# Designing a minibinder for trans-feruloyl-CoA synthase FCS1

Target, FCS1 from Planctomycetota (possibly a single domain): MRVMVIGASNDREKFGNKAVRAYLRQGHIVFPVNPTEDSVEGIRCYHAIADVPGPIDRATIYVPPAIGETLLPQLASRGDIKEVWLNPGAESDQVLAAAARAGIEPIQACSIVDIGERP

Starting binder: MKEKRKLLRKKILEQIEKYGLTDKELEDLKNFRGFAERQIKKLEENSSPEQKKKIIFSLESRKSAPPEGLTDNAKNFIYDVVDYAVSLVRSA

A model of the two together, with the target as the first chain:
């Protein structure tokens, strides 16, 4: 899969880093997204969702809900994203309302577990 | 029927008392509690086998990957509430 990791981090204790490593171990093409990082785990990190080259099979979200709320319209505007995942800790009533307004029904589960990795 | 949501709310209150959760822990668990209630509401709206599998996967992922920064008591609260919520889904 071509996977966008939103809220990727260089802090290896955070799930945004663990996800990048987990998807890479499983042989996926990973696109880390973080507004202030140039690289994560030795690969290019993109500063904005719009900068990530498509097509995207999965966008997996690890940012706090207040940030995630603002990102749902940006994901919707791409038109090429097949799945959107809200991982534990990323969801709230407000994020889900924003997703609904953007026409997105996110999968509310751990995407690391979905690919057979341990988070 | 909305009975399963009432059962879940009762279980949540019992587990808050069991672990003696602090105000900070309760605030940290606010979104998880909302998530758990929404999963049971989805079950009340659609109890097909496929929907049940999706709900169980969502609930169980909270045990495998609990939100970061939680105390041991808050994590144990999540584990107990998830197990109970899954039992409600399987009995539907």
């Amino acid at each position: 899969m071509r996977v966008m990791v939103i809220g990727a981090s260089n802090d290896r204790e955070k799930f945004g880093n663990k996800a990048v490593r987990a998807y890479l171990r499983q042989g996926h093409i990973v696109f880390p997204v973080n507004p202030t990082e140039d690289s994560v785990e030795g690969i290019r990190c993109y500063h904005a969702i719009a900068d990530v080259p498509g097509p995207i099979d999965r966008a997996t979200i690890y940012v706090p809900p207040a940030i995630g709320e603002t990102l749902l319209p940006q994901l919707a505007s791409r038109g090429d994203i097949k799945e959107v995942w809200l991982n534990p800790g990323a969801e709230s009533d407000q994020v889900l309302a924003a997703a609904a307004r953007a026409g997105i029904e996110p999968i509310q589960a751990c995407s690391i577990v979905d690919i057979g990795e341990r988070p | 029927m909305k009975e399963k949501r009432k059962l879940l709310r009762k279980k949540i209150l019992e587990q808050i008392e069991k672990y003696g959760l602090t105000d900070k822990e309760l605030e940290d668990l606010k979104n998880f509690r909302g998530f758990a209630e929404r999963q049971i509401k989805k079950l009340e709206e659609n109890s097909s086998p496929e929907q049940k599998k999706k709900i169980i996967f969502s609930l169980e992922s909270r045990k495998s990957a609990p939100p970061e920064g939680l105390t041991d008591n808050a994590k144990n609260f999540i584990y107990d509430v998830v197990d109970y919520a899954v039992s409600l889904v399987r009995s539907a």

All structures and outcomes here are computed predictions rather than measurements, and real binding may differ.

## 1. What happens when the binder takes Ala65Phe and Glu68Trp?

The variant is inferior to the starting design by the score. In the original binder loop, Ala65 nestles against target Phe15, Cys110 and Pro119, while Glu68 touches target Phe15 and hydrogen-bonds to its backbone. Two aromatic side chains may crowd this patch, but the model cannot place the variant reliably.

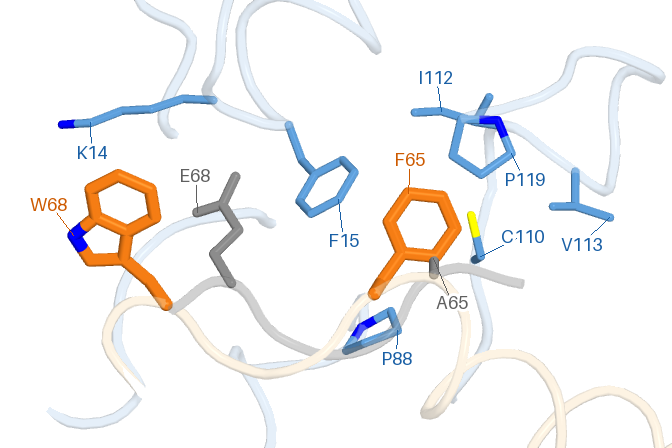
Ala65Phe and Glu68Trp, old side chains gray and new ones orange, with target residues including Phe15, Cys110 and Pro119 in blue. In every panel, a dashed line is a polar contact in that particular model; the text follows the consensus of the predictions, so the two can differ.

## 2. How does Ser61Tyr fare in the binder's third helix?

By the model, binding becomes less likely. Ser61 lies against target Ala109 and Cys110 and hydrogen-bonds to the latter's backbone. Tyrosine's position is uncertain, but its ring probably needs more room than this close approach allows.

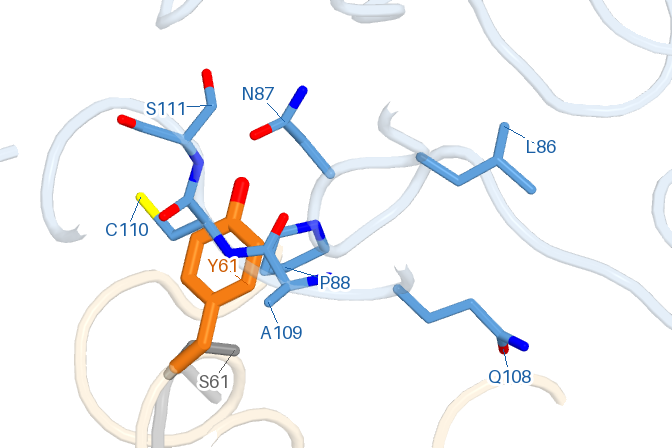
Ser61Tyr, overlaid on the earlier pose, near target Ala109 and Cys110.

## 3. What do Phe57Tyr and Pro67Lys do to the binder?

They make it inferior by the score. Phe57, in helix 3, meets target Trp85, Ala109, Val113 and Asp114, and the binder's loop residue Pro67 rests on target Pro88 and Gly89. Burying a hydroxyl or loosening the loop could be costly, though no dependable pose emerges to show either.

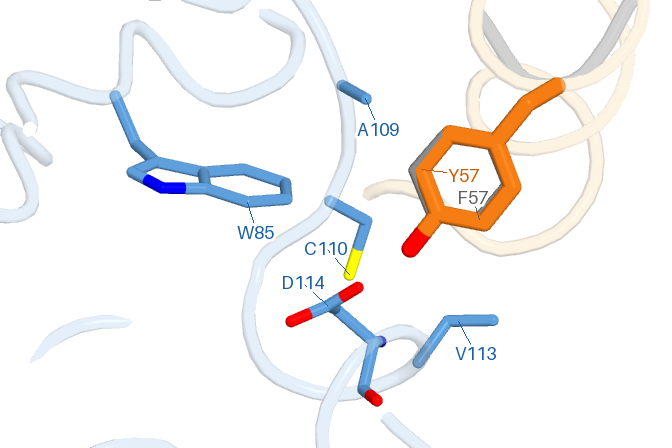
Phe57Tyr, overlaid on the earlier pose, near target Trp85, Val113 and Asp114.

## 4. What about Glu68Val alone in the binder's loop?

This variant is less likely to bind, by the model, and its placement is unclear. Valine's short, nonpolar side chain cannot hydrogen-bond to the backbone of target Phe15 as glutamate can, which may explain the decline.

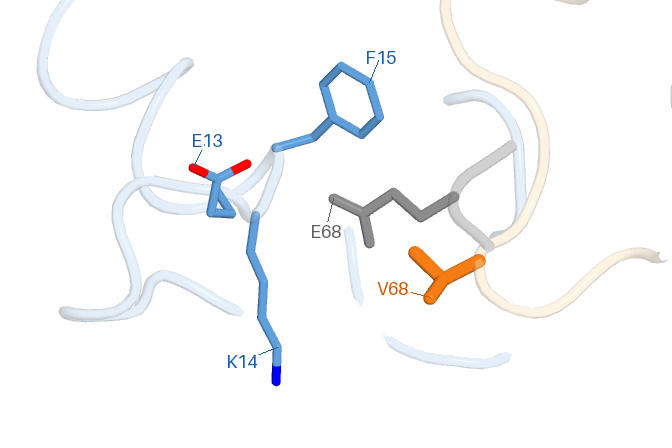
Glu68Val beside target Glu13, Lys14 and Phe15.

## 5. How does the binder respond to Arg38Met with Ala65Ile?

By the score, the pair is inferior. Arg38, in helix 2, forms a salt bridge with target Asp93 and leans on Leu96. Methionine lacks the charge for that bridge, while isoleucine adds bulk where alanine meets target Phe15. Either could matter, and the new contacts are unresolved.

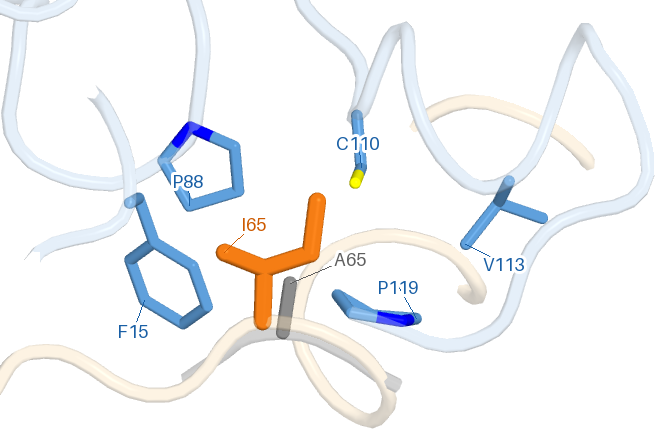
Ala65Ile, overlaid on the earlier pose, near target Phe15, Cys110 and Pro119.

## 6. And Arg38Val with Ala65Trp, at the same binder positions?

The model rates binding less likely than for the starting design and finds no trustworthy pose. Valine cannot form the salt bridge to target Asp93, and tryptophan may overfill alanine's niche, but their effects cannot be separated.

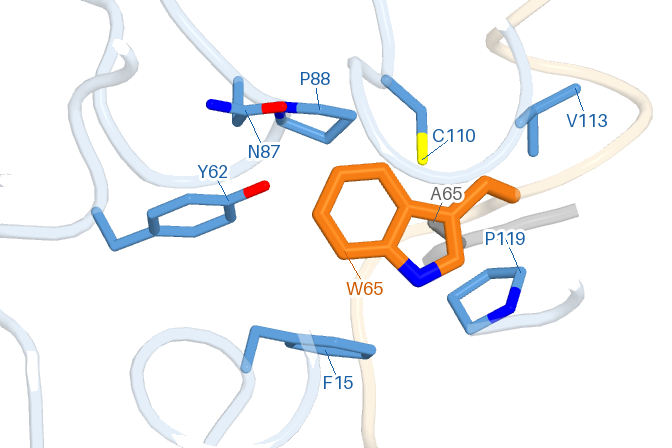
Ala65Trp among target Phe15, Tyr62, Cys110 and Pro119.

## 7. What follows from Gln39Glu and Pro66Lys in the binder?

The result is inferior by the score. Gln39, in helix 2, only grazes target Gln108, and the binder's loop residue Pro66 brushes target Phe15. Such faint contacts explain little, and the variant's pose is uncertain. Proline may help by stiffening the loop.

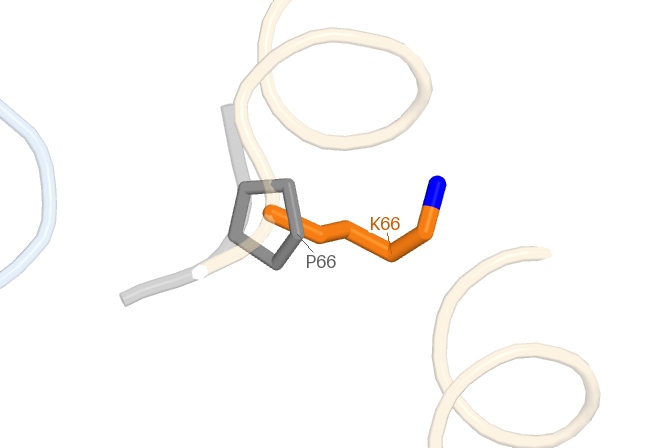
Pro66Lys, with no target residue close enough to draw.

## 8. How do Ala65Gln and Glu68Asn suit the binder's loop?

Binding is less likely by the model, so the starting sequence remains the best design so far. No reliable pose results. Glutamine may be too large for the space by target Cys110, or asparagine, shorter and uncharged, may replace glutamate poorly at the backbone of target Phe15.

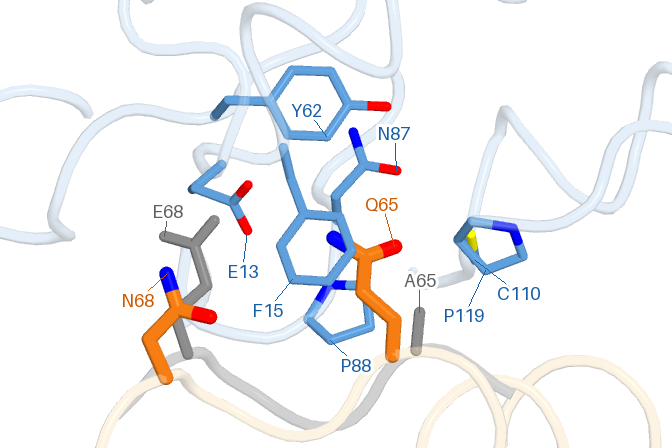
Ala65Gln and Glu68Asn near target Glu13, Phe15 and Cys110.

## 9. What comes of Met1Gly and Gln51Thr in the binder?

The variant is far superior by the score, and both changes carry forward. Neither position, at the chain's start or in helix 3, touches the target steadily before or after. Binder Arg62 gains a hydrogen bond to the backbone of target Gln108, suggesting an indirect effect, but the contacts do not account for so large a gain.

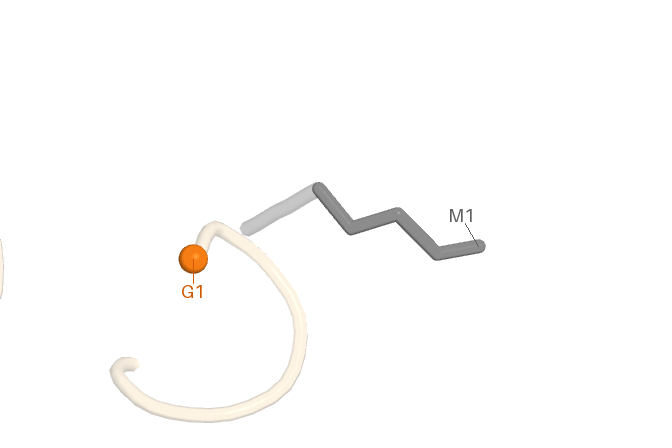
Met1Gly, with the old binder overlaid on the new pose and no target residue close enough to draw.

## 10. What is the effect of Gly34Ser and Ala85Gly on the binder?

It becomes more likely to bind, by the model, and both changes are kept. In helix 2, Ser34 supplies a hydroxyl and a new hydrogen bond to target Asp93, while binder Arg38 gains one to target Gln108. Binder position 85, in helix 4, makes no steady contact either way. Serine is a plausible contributor, though it is not tested alone.

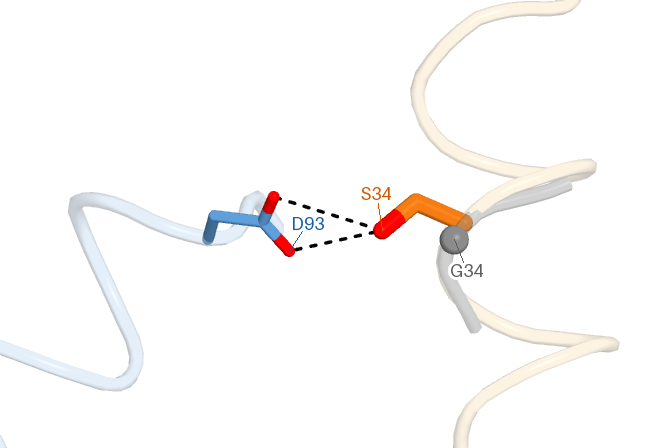
Gly34Ser beside target Asp93.

## 11. Where do Phe57Trp and Pro67Gln leave the binder?

They leave it far inferior, by the score, to the best design so far, and without a dependable pose. Tryptophan may be too broad for phenylalanine's seat by target Trp85, and glutamine lacks the rigid ring that meets target Pro88 and Gly89. Either change could be responsible.

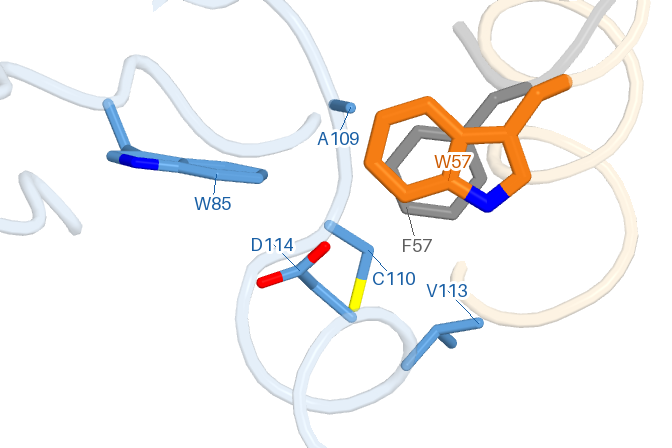
Phe57Trp near target Trp85, Ala109, Val113 and Asp114.

## 12. What does Arg62His do in the binder's third helix?

This variant is superior by the score and becomes the best design so far. Histidine preserves the contact with target Pro88, trading arginine's hydrogen bond to the backbone of target Gln108 for one to target Glu91. A more compact polar side chain may fit this spot better.

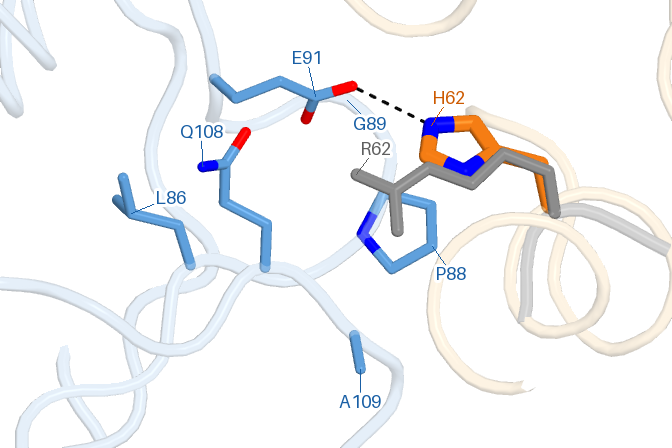
Arg62His among target Pro88, Glu91 and Gln108.

## 13. What if the binder takes Ser34Gly and Thr51Arg?

The two designs are about level by the score, so Ser34 and Thr51 stay. Glycine gives up the hydrogen bond to target Asp93, binder Arg38 loses its bond to target Gln108, and binder position 51 still makes no steady contact. Those bonds may be dispensable, unless Arg51 somehow offsets their loss.

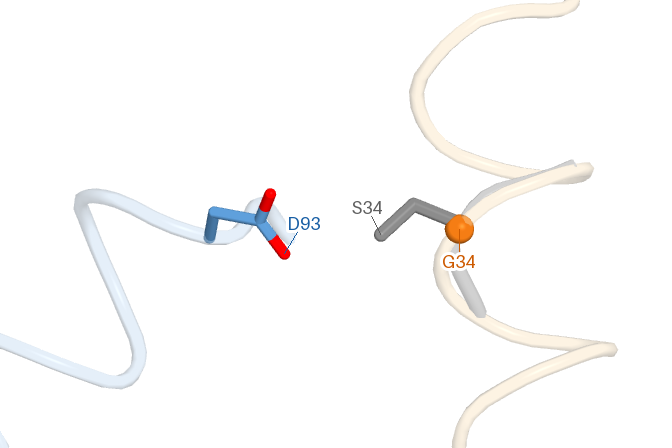
Ser34Gly beside target Asp93.

## 14. How does Ser58Val play out in the binder's third helix?

By the model, binding is far less likely. Valine touches target Gln108 but loses serine's hydrogen bond to its backbone. Binder Phe57 also loses its packing against target Val113, and binder Ser61 against target Cys110. New contacts, from binder Asn31 to the backbone of target Glu91 and binder Phe35 to target Gln108, do not compensate. The small hydroxyl group may help seat the helix.

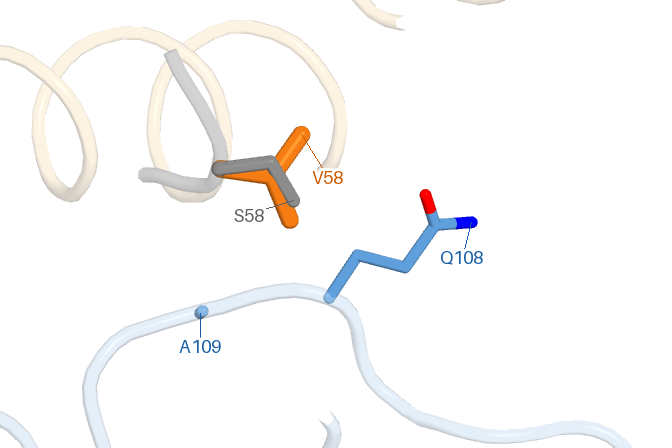
Ser58Val beside target Gln108 and Ala109.

## 15. What do Asn31His and Glu68Asp bring to the binder?

The combination is inferior by the score. His31, in helix 2, touches target Ser92 as asparagine does. Binder Asp68 keeps glutamate's contact with target Lys14 and its hydrogen bond to the Phe15 backbone, but no longer packs against Phe15. Its shorter reach may matter, although histidine could share the blame.

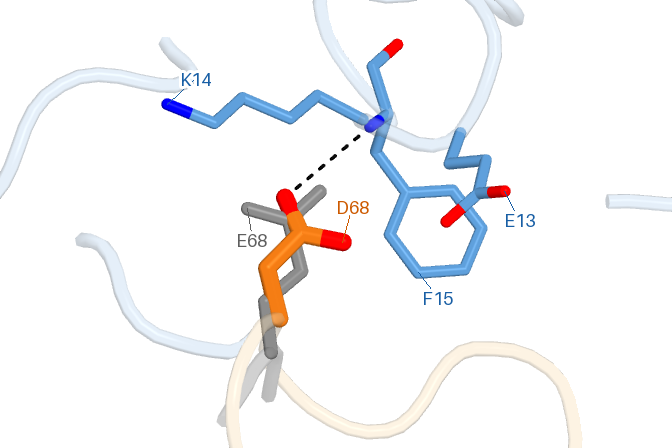
Glu68Asp near target Glu13, Lys14 and Phe15.

## 16. How does Ala65Ile fare by itself in the binder's loop?

The model finds it far less likely to bind. Isoleucine retains alanine's partners and adds target Pro88. However, binder Pro67 loses that same proline, and binder Glu68 loses both target Lys14 and its hydrogen bond to the Phe15 backbone. The added bulk seems to displace its neighbors, consistent with the other variants that enlarge position 65.

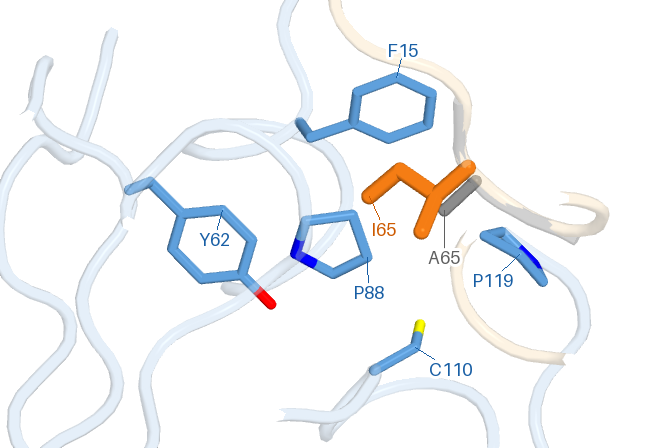
Ala65Ile among target Phe15, Pro88, Cys110 and Pro119.

## 17. What happens with His62Asn in the binder's third helix?

Binding is about equally likely by the model, and His62 is retained. Asparagine still touches target Pro88 but drops the hydrogen bond to target Glu91, which gains a salt bridge with binder Arg38. That exchange may balance out.

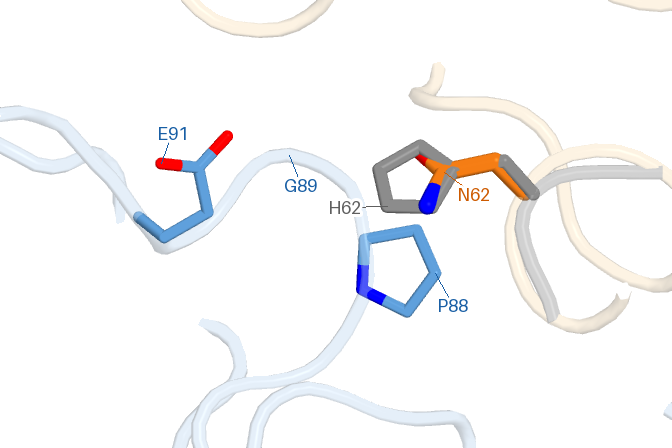
His62Asn near target Pro88, Gly89 and Glu91.

## 18. What does Asn31Gln do in the binder's second helix?

It proves inferior by the score, so Asn31 stays. The longer glutamine keeps the contact with target Ser92 and adds a hydrogen bond to the backbone of target Asp93. These contacts do not explain the decline.

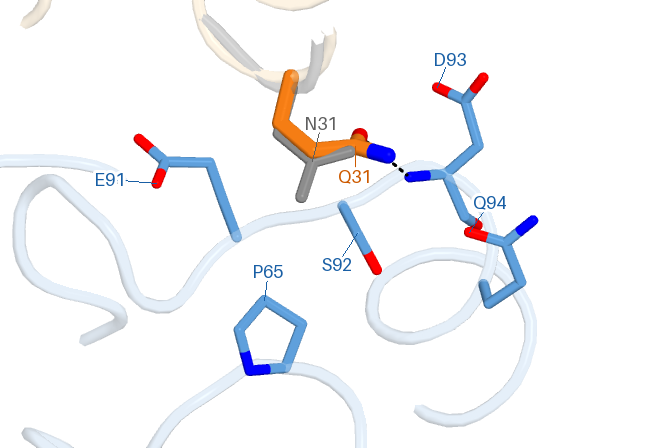
Asn31Gln near target Glu91, Ser92 and Asp93.

## Which design comes out ahead?

The overall best carries Met1Gly, Gly34Ser, Gln51Thr, Arg62His and Ala85Gly. It is far superior to the start by the score, and its interface is confidently predicted.

Final binder: GKEKRKLLRKKILEQIEKYGLTDKELEDLKNFRSFAERQIKKLEENSSPETKKKIIFSLESHKSAPPEGLTDNAKNFIYDVVDYGVSLVRSA

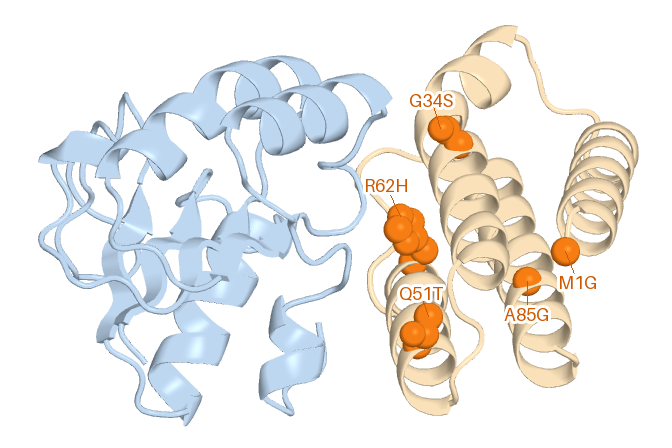
The final complex, target pale blue and binder pale orange, with side chains that differ from the start as orange spheres.

## What does this target want from a binder?

In binder helix 3, the predictions favor small polar serines at 58 and 61, hydrogen-bonded to the target backbone at Gln108 and Cys110. Beside them they favor phenylalanine at 57 on the largely nonpolar patch around target Trp85, and a compact polar residue at 62, histidine or asparagine, against target Pro88.

In the following loop, they favor tiny Ala65, rigid Pro67 and long, acidic Glu68, together spanning target Phe15 and Pro88. In helix 2, they favor Asn31 by target Ser92 and positively charged Arg38 opposite target Asp93, while binder Ser34 appears optional. Evidence for binder positions 34, 38, 57 and 67 comes only from paired changes.

The predictions disfavor added bulk at binder positions 61 and 65, and nonpolar replacements for the hydrogen-bonding residues at 58 and 68. An extra contact alone does not ensure better predicted binding, especially when neighbors lose theirs.